The chemical problem at this site was how to cover a mixed surface, where greasy side chains from helices and strands lie among polar and charged groups. Burying the former is favorable, while burying the latter without a partner carries a cost. The target was an NTF2 domain-containing protein from Lophotrochozoa (the sequence may be just one domain), and the design was a 76-residue minibinder. All structures and binding effects here were predictions from computer-built interfaces, not measurements.

Target sequence: MIATWSMTVTMILIVIKKLYLDTATLVWNGTSVTGAGEILQFHEGLPSSVHTVECLDSQPILSVVTQDQTTIIVTVGGTVKYEGNAQKTFSQNFMLTAQDSSWRVVTDCMRTFD

Starting binder: QSLNQLKAAMRVDGDVRLIELSARAKEEDGDFVADIELFAVDPDGTSRRIASSVIRTSDEADFVARLERLIDEIQQ

Co-folded model of the target and the binder:
């Protein structure tokens, strides 16, 4: 059961890697990681997690600023439960951009609170 | 309890929404069985299910390919 869940999370993370730009950045509780492959490796080192979203805001960046680049900023708040740990509150911010008819993560910044 | 991952965006009725993936997994009769649901998250945090699939396979590569296809179809 537990091993099956860990493999499921790992396989899901491999699929999620394609949603990042090759040059994407992650900041996770102050740790900086650059590159889609490196971000995947970082997540594979974390315990399995369950997130519950309490609120979400999104805002596009106006095209006059980005000159035809479609970019949005997403802010998320809620709770996260890492396996073997107490539940925590989290805040997470994404910058997403449209590329080749699909959305890719440019930045991902996450912070948990006790 | 399920895994929630907020890793995709999708255009819904003129707005871009974050997509939440939820998964439950078990082993049945030597097969890996995962119940996958995709939700669009509204601004107030309310999730609406936009896709679901049950993936039954004994092959990790097949699982990844089938999940990738599900996500790609959502983003079209």

A script chose the swaps, all in the binder, and each variant was compared with the current lead, meaning the best design so far.

## Step 1: Leu3Asn and Ala9Lys

Leu3Asn and Ala9Lys made the binder's first strand more polar. The starting design could not be placed reliably on the target, so neither old residue had known partners. The variant was a poorer predicted binder. Its placement was also uncertain, leaving no contacts to explain the drop.

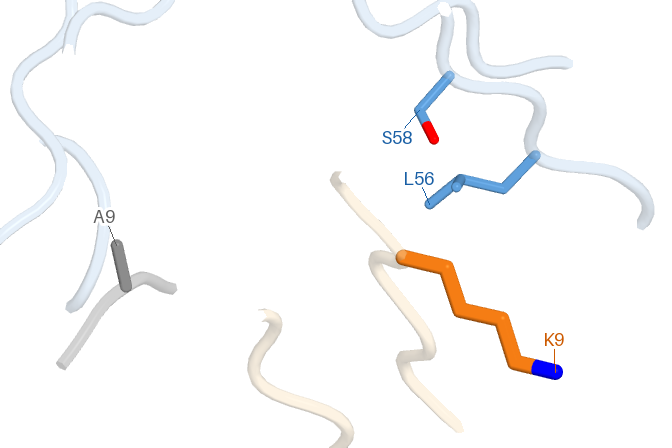
Ala9Lys near target Leu56 and Ser58, with the old binder overlaid on the new pose and, as in every close-up, the old side chain gray, the new one orange and target residues blue. In every panel, a dashed line is a polar contact in that particular model; some don't hold up in repeat predictions, and the text doesn't count them.

## Step 2: Gln5Met

Gln5Met replaced a first-strand amide, again without known partners, with a flexible hydrophobic chain. This gave neither a better nor a poorer predicted binder. The binder still had no dependable position, and the starting design stayed in place.

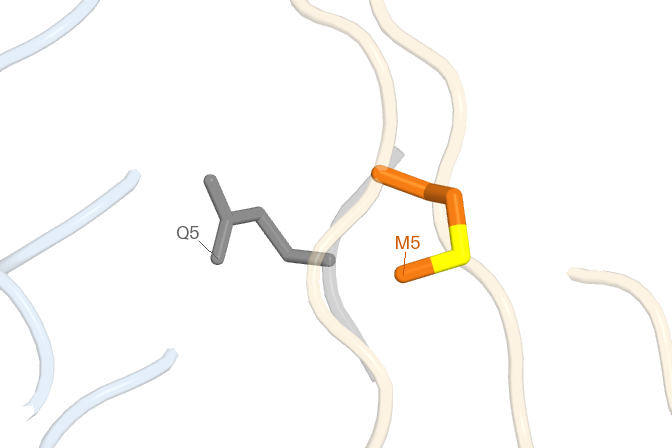
Gln5Met, with the old binder overlaid on the new pose and no target residue near enough to draw.

## Step 3: Lys7Ile and Ala23Ser

Lys7Ile removed a charge from the first strand, and Ala23Ser added a hydroxyl to the second. Neither old residue had assignable contacts. The result was a far better predicted binder, and it became the current lead.

A defined pose emerged, with Ile7 against the target's helical Ile16 and Leu19, and Ser23 just grazing target Ile12. Isoleucine probably suited that greasy patch better than lysine, which is costly to bury, though neither swap was tested alone.

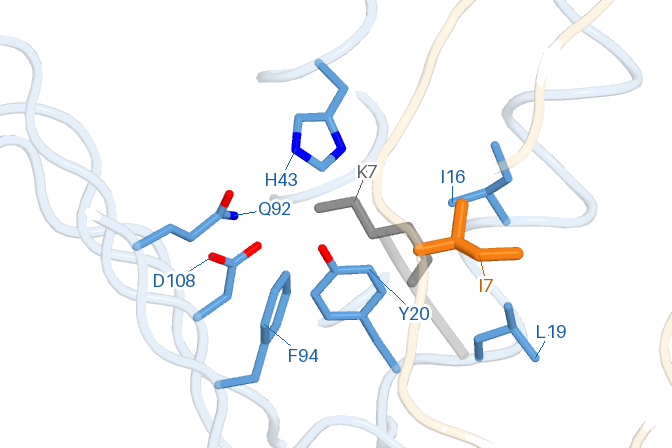
Lys7Ile among target Ile16, Leu19, Tyr20, His43, Gln92, Phe94 and Asp108.

## Step 4: Ala9Pro

Ala9Pro changed a first-strand residue that rested on target Leu96. It made a poorer predicted binder. Pro9 reached target Phe94, Leu96 and Val105, but the pose shifted, and binder Gln1 lost hydrogen bonds to target Thr4 and Ser6. Proline lacks a backbone NH and fits strands badly, which may have outweighed the extra contact.

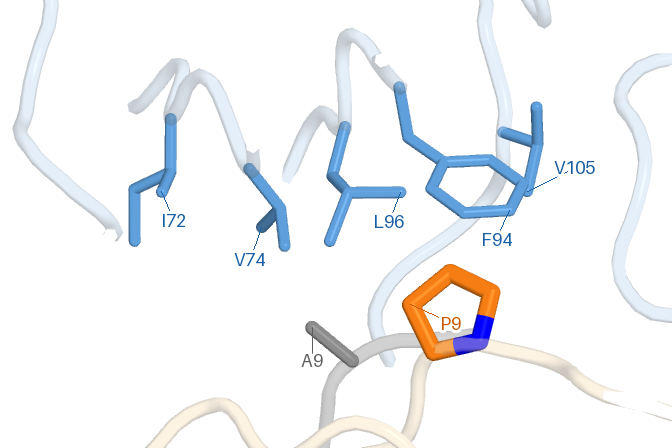
Ala9Pro with target Ile72, Val74, Phe94, Leu96 and Val105.

## Step 5: Ile7Thr, Ser23Leu, Lys26His and Phe63Leu

Ile7Thr altered the contact with target Ile16 and Leu19, while Phe63Leu shrank a helix residue lying against target Thr8, Met11 and Ile12. Ser23Leu and Lys26His changed residues that only brushed target Ile12 and Thr8, respectively. Together they yielded a poorer predicted binder.

In a shifted pose, Thr7 hydrogen-bonded to target Tyr20 and Gln92, Leu23 met target Met11 and Ile12, and Leu63 kept only Met11. Reduced hydrophobic cover at positions 7 and 63 was a plausible cause, but the swaps could not be separated.

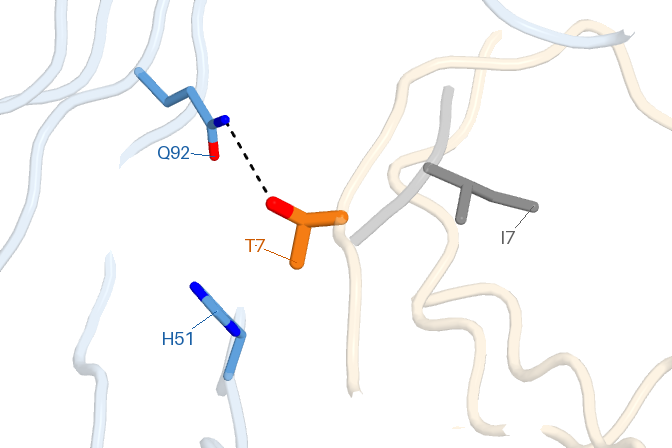
Ile7Thr near target His51 and Gln92, with the old binder overlaid on the new pose.

## Step 6: Leu3Val and Glu68Asp

Leu3Val shortened a side chain nestled against target Val9, Ile12 and Leu13. Glu68Asp shortened a helix residue that touched target Val15 and formed a salt bridge with target Lys18. A poorer predicted binder resulted.

Asp68 kept both partners, whereas Val3 ended up at target Val50 as the pose moved. That suggested the loss of leucine's reach mattered more, without proving it.

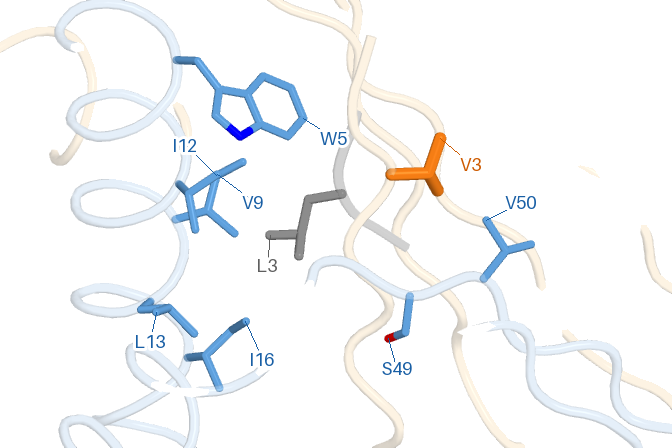
Leu3Val with target Trp5, Val9, Ile12, Leu13, Ile16, Ser49 and Val50.

## Step 7: Glu68Gln

Glu68Gln kept the size but removed the charge of the residue beside target Val15 and Lys18. This variant was a far poorer predicted binder, and it no longer settled into a trustworthy pose. Glutamine cannot form a salt bridge, whereas aspartate had preserved one, so negative charge near target Lys18 appeared important.

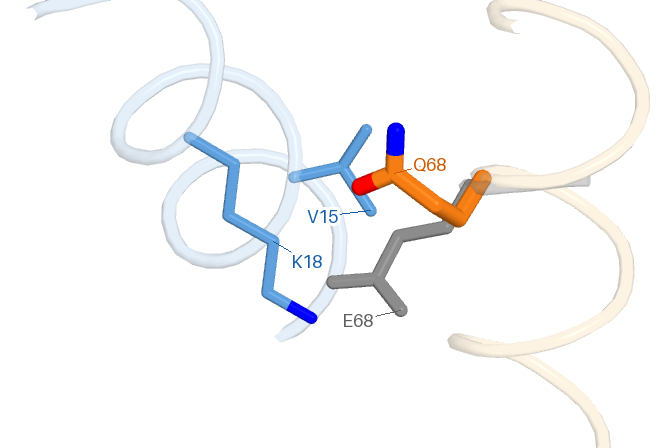
Glu68Gln beside target Val15 and Lys18.

## Step 8: Ala34Ser

Ala34Ser added a hydroxyl to a third-strand residue at the fringe of target Thr8 and Ile12. The outcome was a far poorer predicted binder with no reliable placement. Such faint contacts did not explain so large a drop, though a polar group here might have disturbed the binder's own packing.

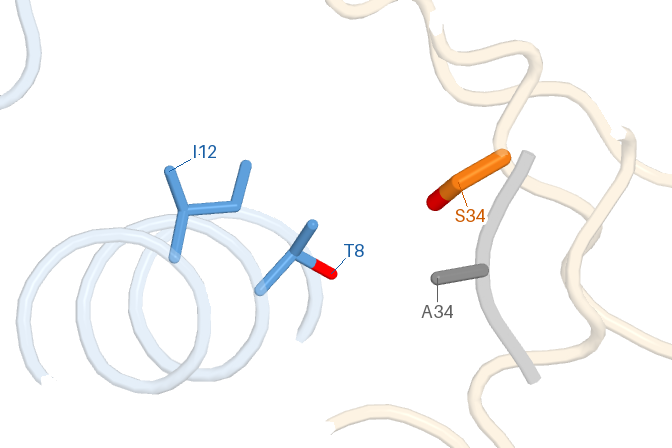
Ala34Ser near target Thr8 and Ile12.

## Step 9: Gly45Gln

Gly45Gln put a side chain on a fourth-strand glycine that skimmed target Val53, Glu54 and Cys55. It produced a far poorer predicted binder. The pose moved, Gln45 found no lasting partner, and binder Gln1 lost hydrogen bonds to target Thr4 and Ser6. Glycine may have been needed for its small size or its unusual backbone freedom.

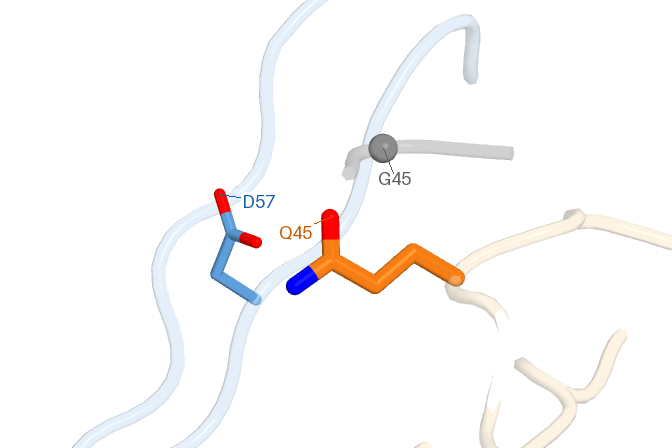
Gly45Gln near target Asp57, with the old binder overlaid on the new pose.

## Step 10: Glu27Asp and Ala34Ile

Glu27Asp shortened a loop residue that hydrogen-bonded to target Met7 and Thr8, and Ala34Ile enlarged the alanine near target Thr8 and Ile12. As a predicted binder, the variant was about level with the current lead and was not kept.

Neither new residue held a steady contact, but in the shifted pose binder Ser2 bonded to target Ser48 and binder Leu3 met target His43, perhaps in compensation. Isoleucine's acceptance hinted that serine's problem at position 34 had been polarity rather than size.

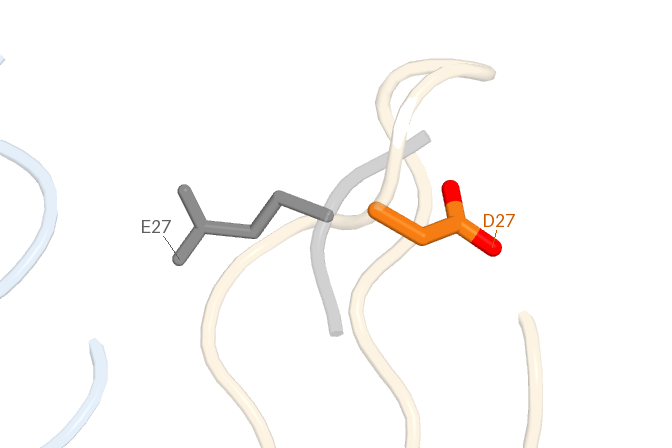
Glu27Asp, with the old binder overlaid on the new pose and no target residue close enough to show.

## Step 11: Leu6Ser and Glu20His

Leu6Ser removed a first-strand side chain lying against target His51, Val53 and Phe90. Glu20His replaced a second-strand acid that just reached target His51. The pair made an equally good predicted binder, more or less, and the current lead stood.

Ser6 touched target Phe94, His20 bonded to the backbone of target His51, and binder Asn4 gained a backbone pairing with target Ser49. These hydrogen bonds may have offset the lost leucine.

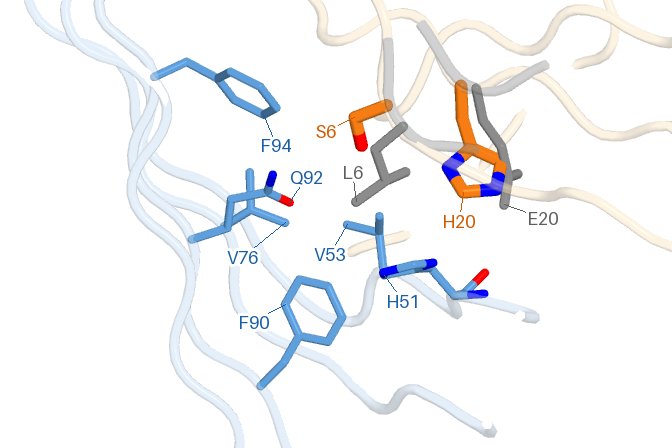
Leu6Ser and Glu20His with target His51, Val53, Val76, Phe90, Gln92 and Phe94.

## Step 12: Val16Ile and Lys26Arg

Val16Ile enlarged a second-strand residue touching target Ile72 and Trp103, and Lys26Arg altered a loop residue at the edge of target Thr8. This design was a poorer predicted binder.

Both new residues kept the old partners, but binder Ala9 left target Leu96, and binder Glu27 lost its bonds to target Thr8. Either larger side chain could have nudged the fit.

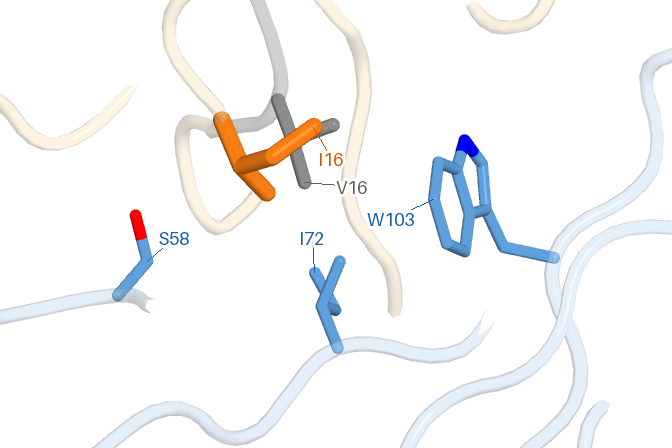
Val16Ile with target Ser58, Ile72 and Trp103.

## Step 13: Leu21His and Asp44Asn

Leu21His changed a second-strand residue resting on target Ile12, while Asp44Asn neutralized a loop residue in slight contact with target Glu54. What came out was a far poorer predicted binder that could not be docked with confidence. Polar histidine against isoleucine was the more obvious suspect, though the loop swap could have contributed.

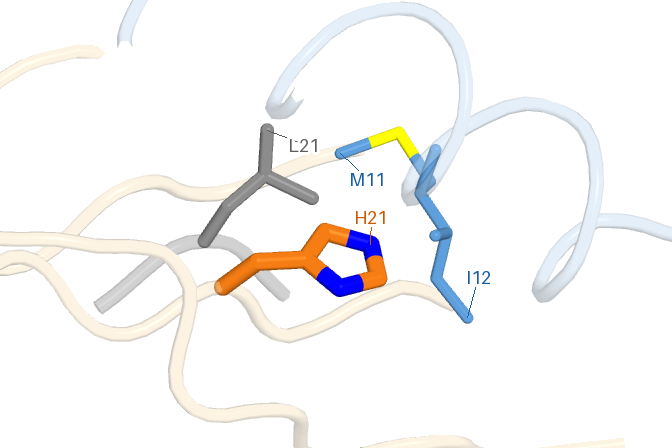
Leu21His beside target Met11 and Ile12.

## Step 14: Gln5Met, Ala9Val, Met10Leu and Ala25Ser

On the first strand, Gln5Met changed a residue touching target Ile16, Ala9Val one touching target Leu96, and Met10Leu one grazing target Leu19 and Trp103. Ala25Ser changed a loop contact with target Thr8. The combination was a better predicted binder and took over as the current lead.

Met5 lay against target Tyr20, Leu40 and His43, and Leu10 against target Ile72 and Trp103. Val9 only brushed target Leu96, while Ser25 stayed at target Thr8. Broader hydrophobic cover probably helped, but no single swap could be credited. Gln5Met alone had changed little in step 2, when the binder lacked a defined pose.

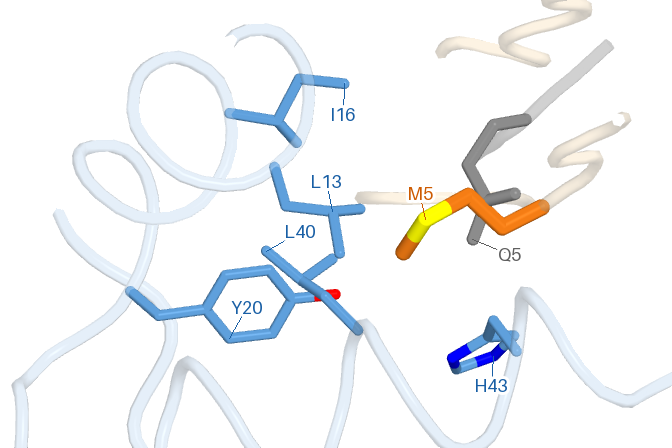
Gln5Met with target Leu13, Ile16, Tyr20, Leu40 and His43.

## Step 15: Ala8Tyr, Glu20Leu, Glu27Tyr and Glu68Phe

Ala8Tyr enlarged a residue tucked against target Val74, Phe94 and Leu96. Glu20Leu, Glu27Tyr and Glu68Phe replaced acids that bonded, respectively, to target His51, to target Met7 and Thr8, and to target Lys18. These swaps gave a far poorer predicted binder with no credible pose.

Losing the charge at position 68 had been enough for a similar collapse in step 7. Tyrosine may also have been too bulky for the space Ala8 occupied.

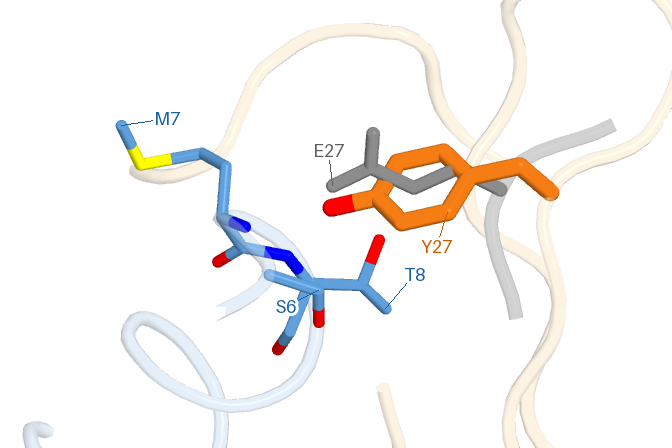
Glu27Tyr near target Ser6, Met7 and Thr8, with the variant overlaid on the earlier design's pose.

## Step 16: Ser2Arg and Leu6Ile

Ser2Arg replaced a residue hydrogen-bonded to target Ser48, and Leu6Ile reshaped one touching target His51 and Phe90. The variant proved a comparable predicted binder and was set aside.

Arg2 merely grazed target Glu44 and Ser48, while Ile6 kept leucine's partners. Gains and losses elsewhere seemed to cancel, and position 6 again looked tolerant.

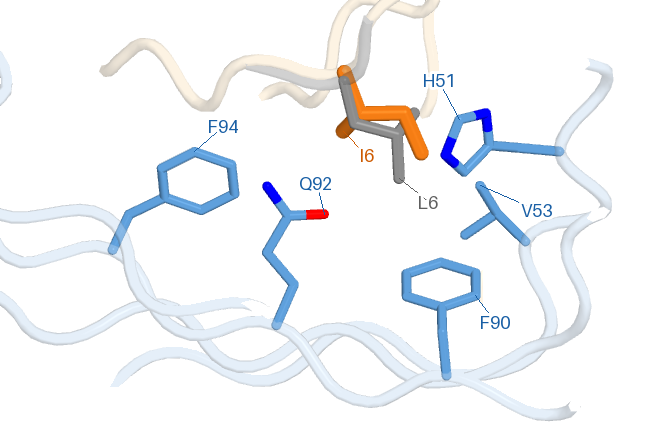
Leu6Ile with target His51, Val53, Phe90, Gln92 and Phe94.

## Step 17: Glu20Gln

Glu20Gln neutralized a residue that touched target Val50 and hydrogen-bonded to both the backbone and side chain of target His51. The swap made a better predicted binder, which became the current lead.

Gln20 itself hardly touched target His51, but binder Gln1 and Leu3 gained contact with target Trp5. Shedding a partly buried charge may have let the binder settle differently. Neutrality was no guarantee, since histidine and leucine here had brought no gain alongside other swaps.

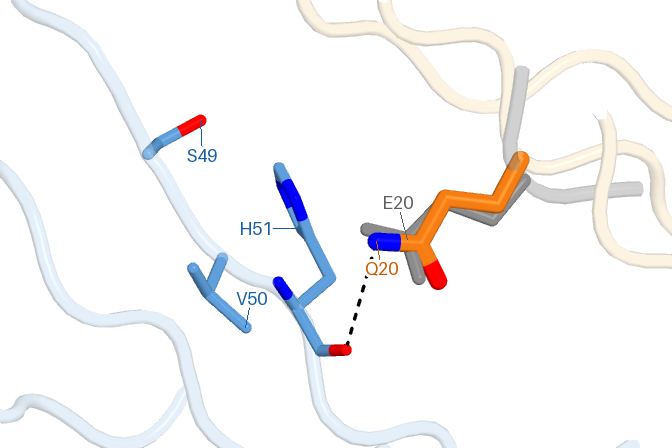
Glu20Gln near target Ser49, Val50 and His51.

## Step 18: Val16Ile, Phe32Ala, Ala40Ser and Val64Arg

Val16Ile enlarged a residue now seated against target Leu56, Ser58 and Val74, and Ala40Ser changed one skimming target Leu56. Phe32Ala removed a ring spanning target Thr4, Met7, Thr8 and Met11, while Val64Arg put a charge where valine met target Met11. The design was a far poorer predicted binder.

Ile16 lost target Leu56, Ala32 kept only target Thr8, and Ser40 and Arg64 made only glancing contacts. Hydrophobic cover thinned in several places, so the cause was ambiguous.

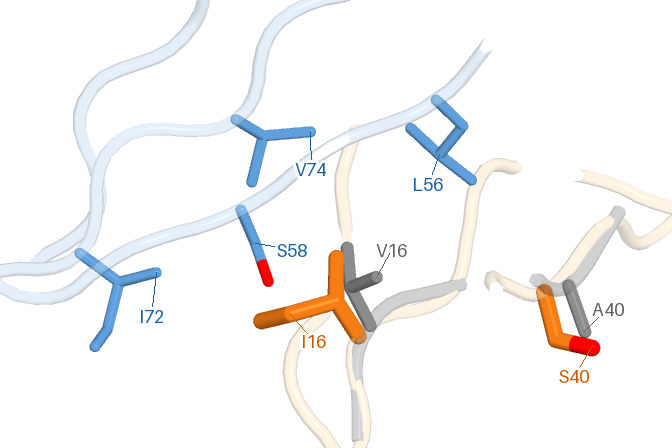
Val16Ile and Ala40Ser with target Leu56, Ser58, Ile72 and Val74.

## Step 19: Val16Ile

Val16Ile was made alone, on the valine touching target Leu56, Ser58 and Val74. One added carbon gave a far poorer predicted binder.

Ile16 kept the same partners, but binder Gln1 lost its bond to target Trp5, and binder Leu3 left target Trp5 and Leu40. A snug site may have passed the extra bulk along as a displacement. This swap could therefore have accounted for much of the loss in steps 12 and 18.

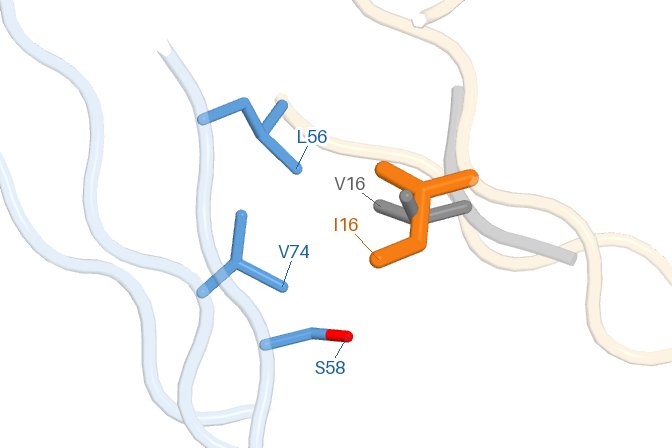
Val16Ile with target Leu56, Ser58 and Val74.

## The final design and the target's preferences

The best design came from step 17 and carried Gln5Met, Lys7Ile, Ala9Val, Met10Leu, Glu20Gln, Ala23Ser and Ala25Ser. It was a far better predicted binder than the start, with a confidently modelled interface.

Final binder: QSLNMLIAVLRVDGDVRLIQLSSRSKEEDGDFVADIELFAVDPDGTSRRIASSVIRTSDEADFVARLERLIDEIQQ

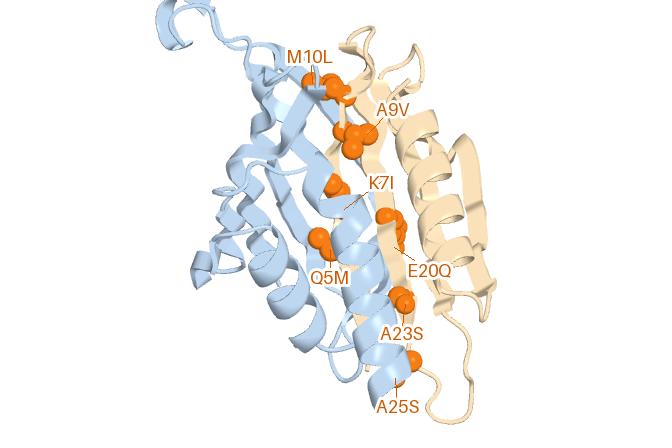
The final complex, with the target pale blue, the binder pale orange and side chains that differ from the start as orange spheres.

The predictions favored a largely hydrophobic first strand. Binder Leu3, Met5 and Ile7 covered the target's helices, including Ile12, Leu19, Tyr20, Leu40 and His43, while binder Ala8 and Leu10 met target Val74, Phe94, Ile72 and Trp103. Binder Val16 and Leu18 covered the sheet around target Leu56. Binder Phe32, Phe63, Val64, Leu67 and Ile71 lined the helix bearing target Met11 and Val15, although none was tested alone.

Among polar groups, the predictions favored glutamine over glutamate at binder position 20 and an acid at 68. In the final model, however, binder Asp72 held the salt bridge to target Lys18 while Glu68 touched target Val15, so an acidic helix face was the safer lesson. Binder Asn4 and Ser47 added hydrogen bonds to the target's backbone.

The clearest things to avoid, on these predictions, were proline at binder position 9, isoleucine in place of Val16, serine at 34, glutamine in place of Gly45 and loss of the charge at 68.